Biochemist: An aspartate on a target strand sits among lysine, tyrosine and arginine side chains from our antibody Fv. The target is the PTS transporter subunit EIIB of Pseudostreptobacillus hongkongensis.

Its sequence is: MAMFMSDEARALLIYEGIGKKENVDSLENCSTRIRVGVNNLDIINRNLLLEAGAKDIVIVGEDGVQIVMGNKTVPVMEELKKIMK

The starting Fv is: VH: DVQLQESGPSLVKPSQTLSLTCSVTGDSVTNRKWSWIRKFPGNRLEYMGYVGLGGDAYYNPSLKSRISITRDTSKNQYYLDLNSVTTEDTATYYCANYRGEYWGQGTLVTVSA VL: DIVLTQSPATLSVTPGNSVSLSCRASQSVGTKLHWYQQKSHESPRLLIKAASTRMSGIPSRFSGSGSGTDFTLSINSVETEDFGMYFCQQSKSLPLTFGGGTKLEIK

In silico complex, binder last:
């Protein structure tokens, strides 16, 4: 028996892990990474992002985080955009 | 590359609503917080508010009863409506993303009888 | 609102000399203080974000320093293209606020 995590569940973890809509100034992606501009890096929850399936988490300067999601990037981003509405 | 362009009237009469459009190219309007900022004669800059990634808005309390910022995702545009204008609303109006990385060219709006 | 006070209001300089522009916040903004340049008939241009991070394409003669309430923009060896208005802006609290500006002009 295998348990799997839906793209929606991954997106909810990412949403919480990046500090919810209040902490997000920009959100975009390439084919393998979700790129987030954040207001406050201190509230990023690395454990939640890893739980969501992040392969790596890259801090960019003082206001950016990239979440390496590989082939899950696009479908998870679609769900994340719904949550951000 | 992200580009922003303001459009709208350059002359508005007192008591009317000032309505401006910002057209965004090179990015989706859903990808960032997008702001309106104005610069008064005498070089004073005022932050007016933003529309967020989900379409929610923030308004400077100094303008709260008069301001509306909205967007149209199908046109990739966002808008400023400022009600009940007076001559003190004469300014150059800018659209910009929240982080200030991209700005429109600015449009001078004069409020005059 | 967080008030940002810039000084001096006007700074006259001969090209080649170095200058420092001051921005003081009415309460701590940590490092959430940004510097813009605005030349005549142009839009503001972000020079320095987060007190000291120079934006891509900005010449190395521009540098920022400070934290909390006291911030400095330094221009080493001012060039003729540098004349114009300089504004600081804080992003610690909404509404975002700007300083009153420093005009950098030729001496």
């Amino acid at each position: 028996m295998a348990m799997f995590m839906s793209d929606e569940a991954r997106a909810l973890l990412i949403y919480e892990g990046i500090g919810k809509k209040e902490n997000v100034d920009s959100l975009e992606n390439c084919s393998t990474r979700i790129r987030v501009g954040v207001n406050n890096l201190d509230i990023i929850n690395r454990n939640l992002l890893l739980e969501a399936g992040a392969k790596d988490i890259v801090i960019v300067g003082e206001d950016g985080v990239q979440i390496v999601m590989g082939n899950k990037t696009v479908p998870v981003m679609e769900e994340l955009k719904k949550i951000m509405k | 590359d992200v580009q922003l362009q303001e459009s709208g009237p350059s002359l508005v009469k007192p008591s009317q609503t000032l309505s401006l459009t910002c057209s965004v190219t090179g990015d989706s309007v859903t990808n960032r917080k997008w702001s309106w900022i104005r610069k008064f004669p005498g070089n004073r800059l005022e932050y007016m508010g933003y529309v967020g990634l989900g379409g929610d808005a923030y308004y400077n309390p100094s303008l709260k009863s008069r301001i509306s910022i909205t967007r149209d995702t199908s046109k990739n545009q966002y808008y400023l409506d400022l009600n009940s204008v007076t001559t003190e609303d004469t300014a150059t109006y800018y659209c910009a993303n929240y982080r200030g990385e991209y700005w429109g060219q600015g449009t001078l709006v004069t409020v005059s009888a | 609102d967080i008030v940002l006070t810039q000084s001096p209001a006007t700074l006259s300089v001969t090209p080649g000399n170095s200058v420092s522009l001051s921005c003081r916040a009415s309460q701590s903004v940590g490092t959430k203080l940004h510097w813009y340049q605005q030349k005549s008939h142009e839009s503001p241009r972000l020079l320095i974000k987060a007190a000291s991070t120079r934006m891509s394409g900005i010449p190395s003669r521009f540098s920022g320093s400070g934290s909390g309430t006291d911030f400095t923009l330094s221009i080493n060896s001012v060039e003729t293209e540098d004349f114009g208005m300089y504004f600081c802006q804080q992003s610690k609290s909404l509404p975002l606020t700007f300083g009153g500006g420093t005009k950098l002009e030729i001496k």

How do they meet?

Structural biologist: The structures and binding effects are all computed, not measured, and may be mistaken. With each chain numbered sequentially, that aspartate is target Asp25. The first VH binding loop pairs its backbone with target Asp25 and Leu27, the second reaches toward a helix carrying target Lys81 and Met84, and VL lies near target Glu62 and Asp63.

Biochemist: What does VH Arg32Tyr + Leu53Pro do?

Structural biologist: It ranks far lower than the start. VH Arg32 originally forms a salt bridge with target Glu28, while VH Leu53 rests against target Val24, Ser26, Leu27 and Met84. The variant cannot be placed reliably. Lost charge or proline's backbone constraint could be responsible.

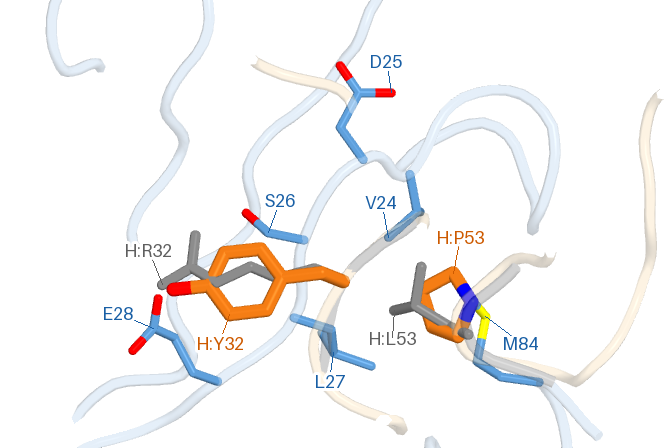
VH Arg32Tyr + Leu53Pro, with old side chains gray, new ones orange, and target residues including Ser26, Glu28 and Met84 blue. Here and below, any dashes link polar atoms that lie close in one sampled model; a bond that most other predictions lack is treated as absent in the text.

Biochemist: And VH Arg99Gly?

Structural biologist: Predicted affinity is far lower. This arginine, in the third VH loop, forms salt bridges with target Asp25 and Asp63. Glycine yields no dependable binding arrangement, which suggests that these acids need a long, positive partner.

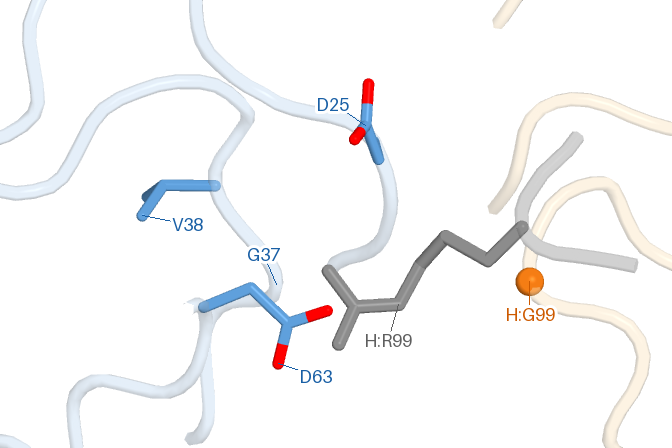
VH Arg99Gly beside target Asp25, Gly37, Val38 and Asp63.

Biochemist: What about VH Gly54Ala, in the second loop?

Structural biologist: The modelled interface deteriorates sharply. Glycine only brushes target Met84 and Lys85, yet adding a methyl group leaves the Fv's placement uncertain. Space may be tight, or the loop may need backbone angles that favor glycine.

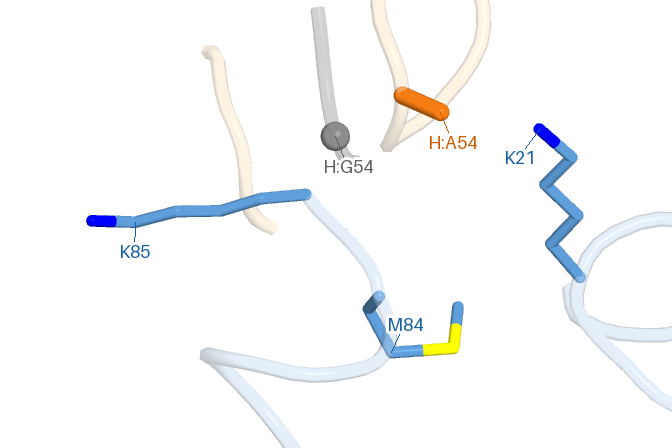
VH Gly54Ala near target Lys21, Met84 and Lys85.

Biochemist: How does VH Thr30Leu + Arg99Tyr fare?

Structural biologist: It is expected to hurt badly, and no convincing complex emerges. Leucine lacks the hydroxyl available to VH Thr30 for hydrogen bonding with target Lys81, and tyrosine cannot replace the arginine's salt bridges. Either loss could matter.

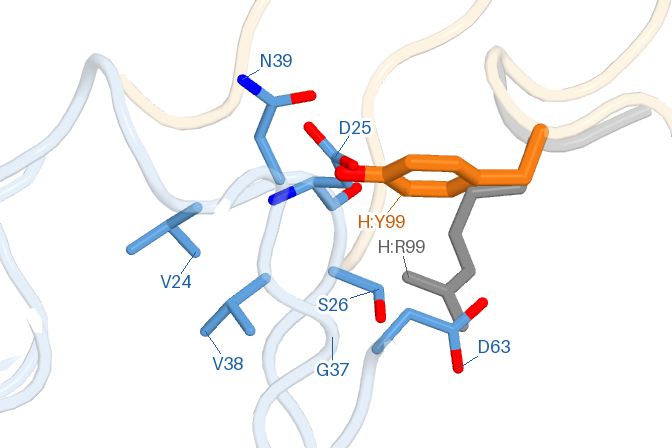
VH Arg99Tyr laid onto the earlier design's pose, near target Asp25 and Asp63.

Biochemist: What happens with VH Thr30Glu + Lys33Met?

Structural biologist: The modelled interaction gets weaker, so the start remains the best design so far. Glutamate loses the hydrogen bond to target Lys81. Methionine keeps the backbone pairing and packing with target Asp25, but not the salt bridge. Elsewhere, VH Arg99 gains contact with target Gly37 and VH Leu53 leaves target Met84. Neither mutation can be singled out.

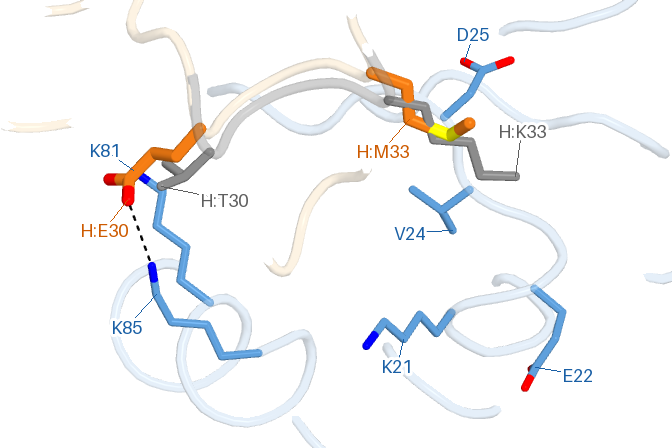
VH Thr30Glu + Lys33Met with target Asp25, Lys81 and Lys85.

Biochemist: And VL Ala50Ser + Leu96Phe?

Structural biologist: This variant ranks higher and becomes the best design so far. In the second VL loop, alanine's packing against target Glu62 gives way to glancing contact with Glu62 and Asp63. VL position 96 has no persistent target contact before or after, and VH Lys33 loses its salt bridge to target Asp25. These contacts don't explain the gain.

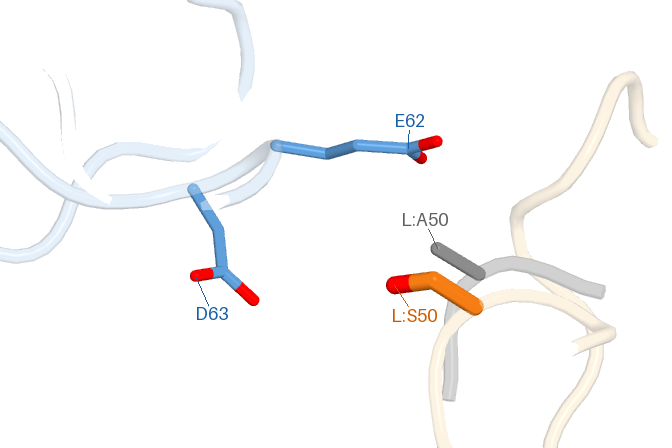
VL Ala50Ser beside target Glu62 and Asp63.

Biochemist: On that background, what does VH Leu53Tyr do?

Structural biologist: Predicted affinity drops steeply. Leucine now lies along target Val24 through Leu27, whereas the tyrosine variant has no trustworthy placement. Its larger ring may not fit against the strand.

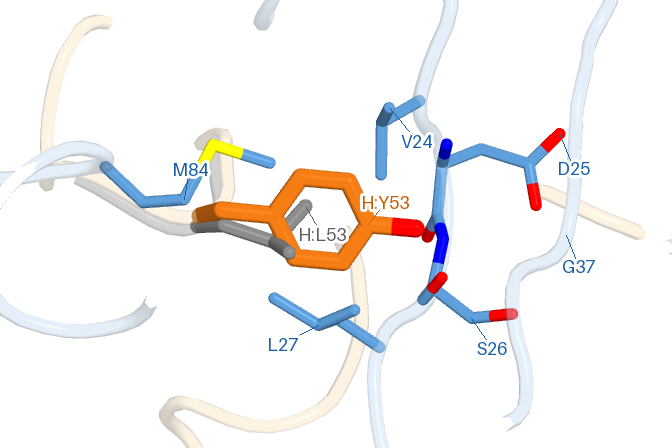
VH Leu53Tyr overlaid on the earlier design's pose, with target Val24 through Leu27 and Met84.

Biochemist: What about VH Gly54Leu + VL Lys49Arg?

Structural biologist: It ranks much lower, with the binding geometry unresolved. VL Lys49, a framework residue, forms a salt bridge with target Asp63, which arginine could in principle keep. Replacing the glycine beside target Met84 and Lys85 is the likelier problem, given the alanine result, though both mutations may contribute.

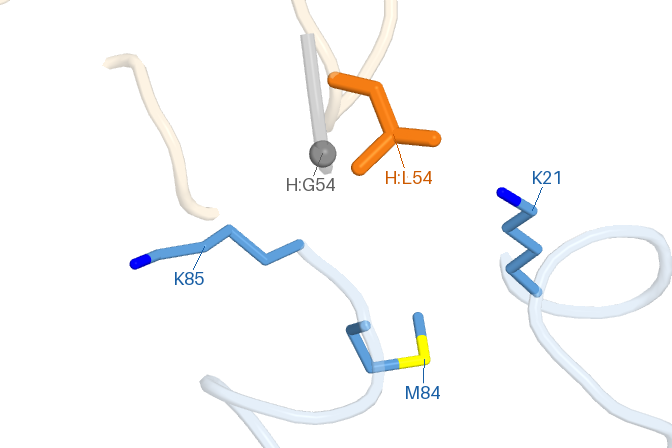
VH Gly54Leu near target Lys21, Met84 and Lys85.

Biochemist: And VH Leu53Ile?

Structural biologist: The modelled interface improves, and this mutation is carried forward. Isoleucine keeps the contacts with target Val24 through Leu27 and adds Lys81 and Met84. Branching closer to the backbone apparently lets it fit against both strand and helix. VH Thr30 also gains a backbone hydrogen bond to target Lys81, VH Asn31 settles against target Glu28, and VL Ser50 replaces VL Thr31 in hydrogen bonding to target Glu62.

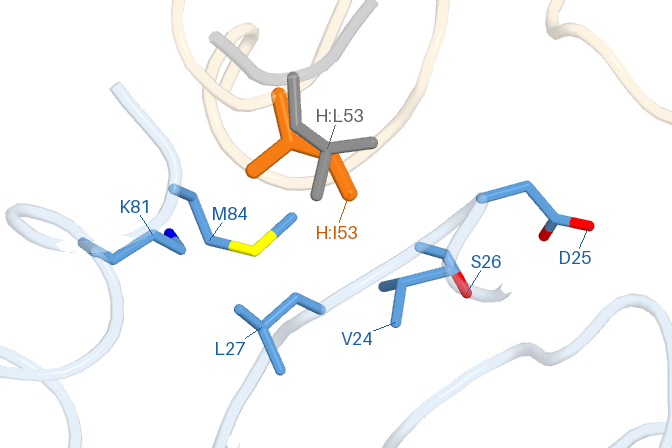
VH Leu53Ile with target Val24 through Leu27, Lys81 and Met84.

Biochemist: How does VH Arg99Tyr + VL Thr53Arg compare?

Structural biologist: The modelled interaction gets much weaker. Beforehand, VH Arg99 bridges target Asp25 and Asp63 and hydrogen bonds to the backbone of Val38 and Asp63, while VL Thr53 hydrogen bonds to target Glu62. Afterwards there is no reliable complex. An arginine added elsewhere seemingly cannot compensate for the one removed.

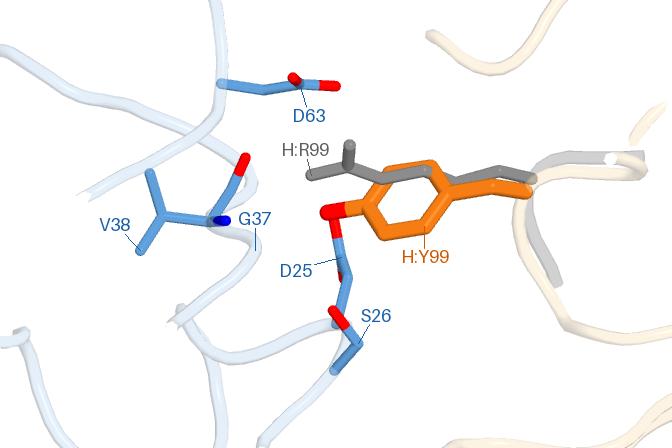
VH Arg99Tyr among target Asp25, Gly37, Val38 and Asp63.

Biochemist: What comes of VH Thr30Val + VL Thr53Asn?

Structural biologist: It is expected to hurt considerably. Asparagine preserves the hydrogen bond to target Glu62, but valine loses threonine's bonds to target Lys81. VH Ile53 also slips off target Leu27 and Lys81, and VH Asn31 off target Glu28. Valine resembles threonine in shape, so the missing hydroxyl is a plausible cause, though it isn't isolated here.

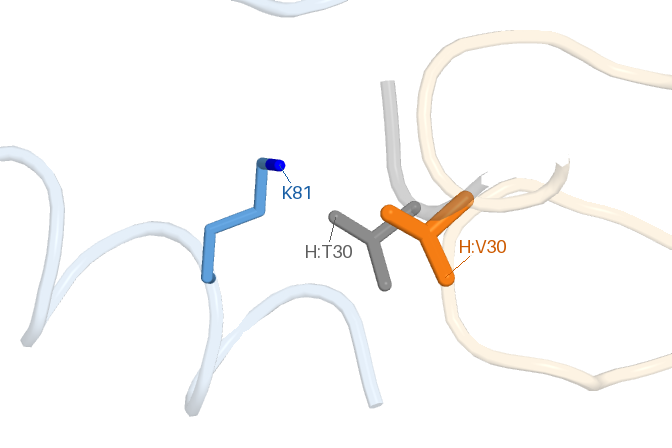
VH Thr30Val beside target Lys81.

Biochemist: And VH Thr30Asp + Tyr98Gly?

Structural biologist: That pair ranks far lower. Aspartate hardly engages target Lys81, despite the opposite charge. Glycine removes the ring resting on target Asp25, and VH Ile53 loses packing with target Asp25 and Leu27. Both lost hydrogen bonding and looser packing may count.

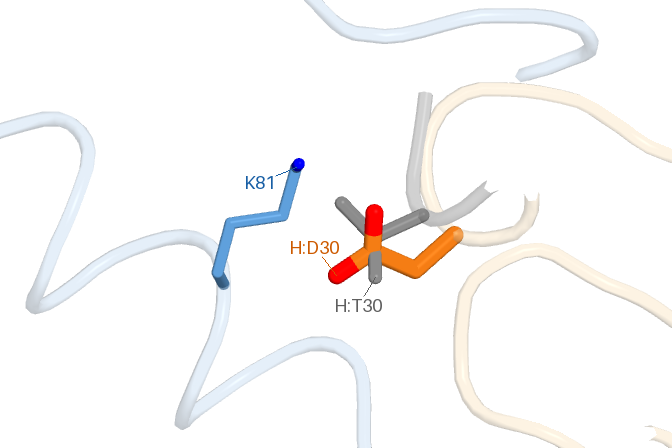
VH Thr30Asp beside target Lys81.

Biochemist: What does VH Ile53Thr + Gly54Ser do?

Structural biologist: The modelled interface deteriorates severely, leaving no credible orientation. Threonine puts a smaller, polar group where isoleucine spans the target's strand and helix, and serine replaces the glycine skimming target Met84 and Lys85. Either could disrupt the fit.

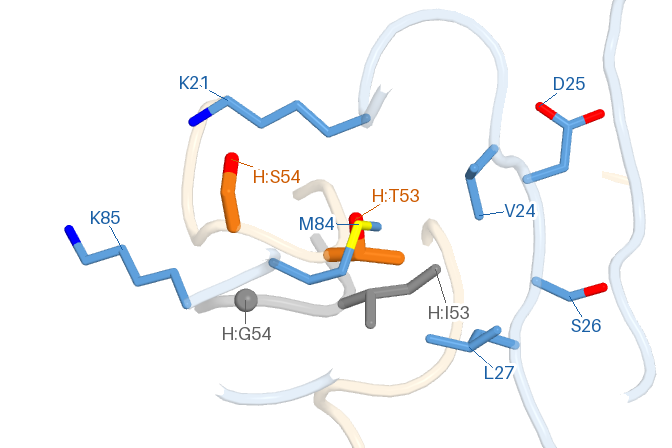
VH Ile53Thr + Gly54Ser with target Val24 through Leu27, Met84 and Lys85.

Biochemist: What about VH Trp34Arg + VL Ser93Asn?

Structural biologist: Predicted affinity is higher, making this the best design so far. The positions lie in the first VH loop and third VL loop, and neither steadily contacts the target before or after. VH Asn31 and Ile53 lose packing against target Leu27, and VL Ser50 loses its bond to target Glu62. An indirect effect on loop shape is possible, but the contacts offer no explanation.

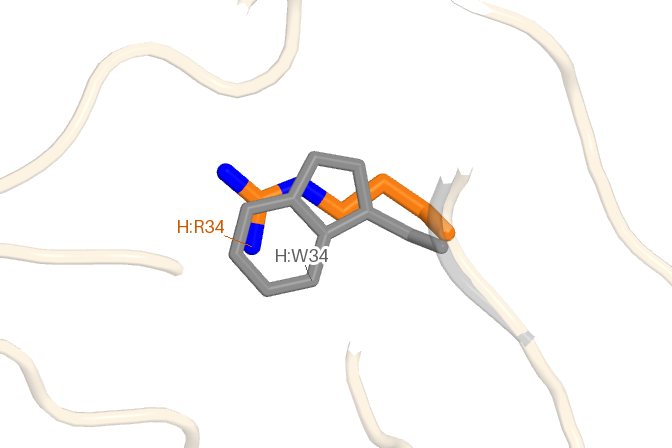
VH Trp34Arg, with no target residue close enough to be drawn.

Biochemist: How does VH Lys33Tyr fare?

Structural biologist: It ranks much lower. Lysine pairs its backbone with target Asp25 and lies against it, while tyrosine leaves the complex poorly defined. The salt bridge is already absent, so I suspect that the ring disturbs the backbone pairing, which the slimmer methionine preserves.

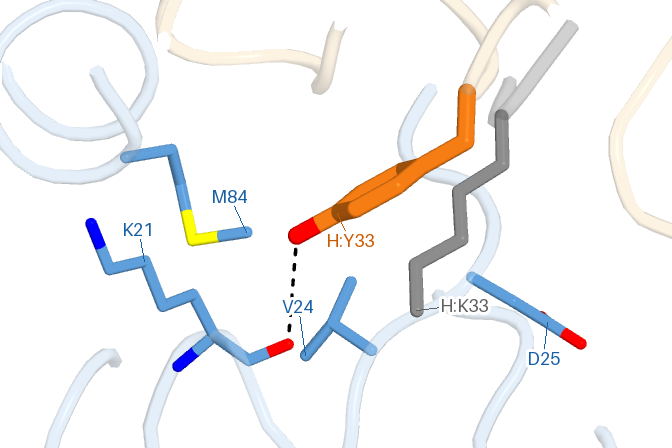
VH Lys33Tyr near target Val24, Asp25 and Met84.

Biochemist: And VH Ile53Val?

Structural biologist: The modelled interaction gets far weaker. Valine retains target Ser26 and Met84 and picks up Leu27, but loses Val24, Asp25 and Lys81. One carbon smaller, it seems unable to cover the same surface.

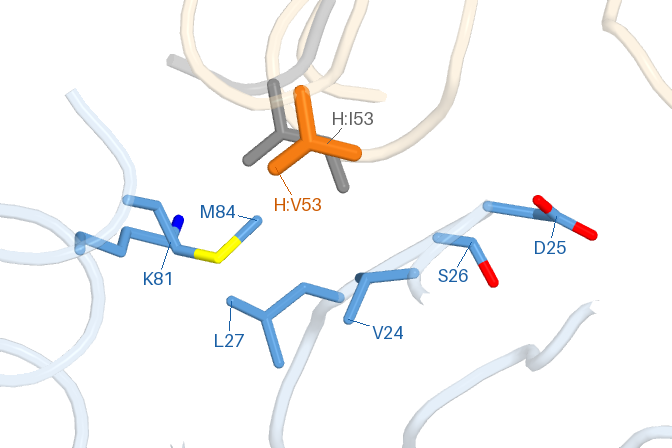
VH Ile53Val with target Val24 through Leu27, Lys81 and Met84.

Biochemist: Which design comes out best overall?

Structural biologist: The one carrying VH Trp34Arg + Leu53Ile and VL Ala50Ser + Ser93Asn + Leu96Phe. It ranks far higher than the start, and its interface is predicted with confidence.

Its sequence is: VH: DVQLQESGPSLVKPSQTLSLTCSVTGDSVTNRKRSWIRKFPGNRLEYMGYVGIGGDAYYNPSLKSRISITRDTSKNQYYLDLNSVTTEDTATYYCANYRGEYWGQGTLVTVSA VL: DIVLTQSPATLSVTPGNSVSLSCRASQSVGTKLHWYQQKSHESPRLLIKSASTRMSGIPSRFSGSGSGTDFTLSINSVETEDFGMYFCQQSKNLPFTFGGGTKLEIK

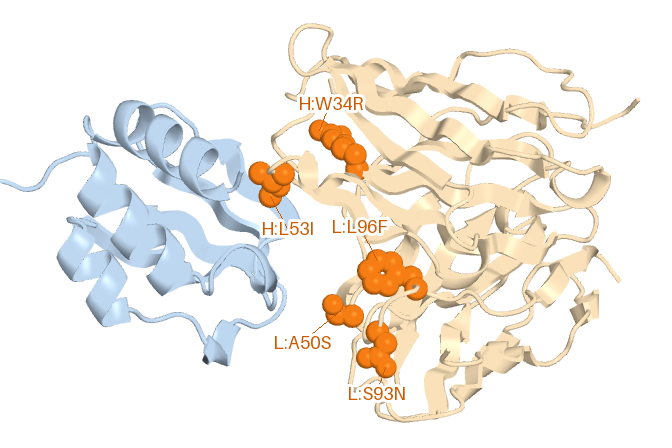
The whole final complex, with the target pale blue, the Fv pale orange, and side chains that differ from the start as orange spheres.

Biochemist: So what does this target want from a binder?

Structural biologist: The predictions favor arginine at VH 99 between target Asp25 and Asp63, and backbone pairing from VH Asn31 and Lys33 to target Leu27 and Asp25. They favor isoleucine at VH 53 across strand and helix, glycine at VH 54, and probably threonine at VH 30 for hydrogen bonding to target Lys81. In support, VH Tyr98 covers target Asp25, while positive VH Arg32 and VL Lys49 meet target Glu28 and Asp63, respectively. Apart from VH Leu53Ile, the retained mutations are expected to help as pairs, with their individual roles unknown.

The predictions argue against removing the charge at VH 99, adding a side chain at VH 54, putting tyrosine at VH 33 or 53, or shrinking VH 53. Nor does an acid at VH 30 appear to replace threonine, even with a target lysine nearby.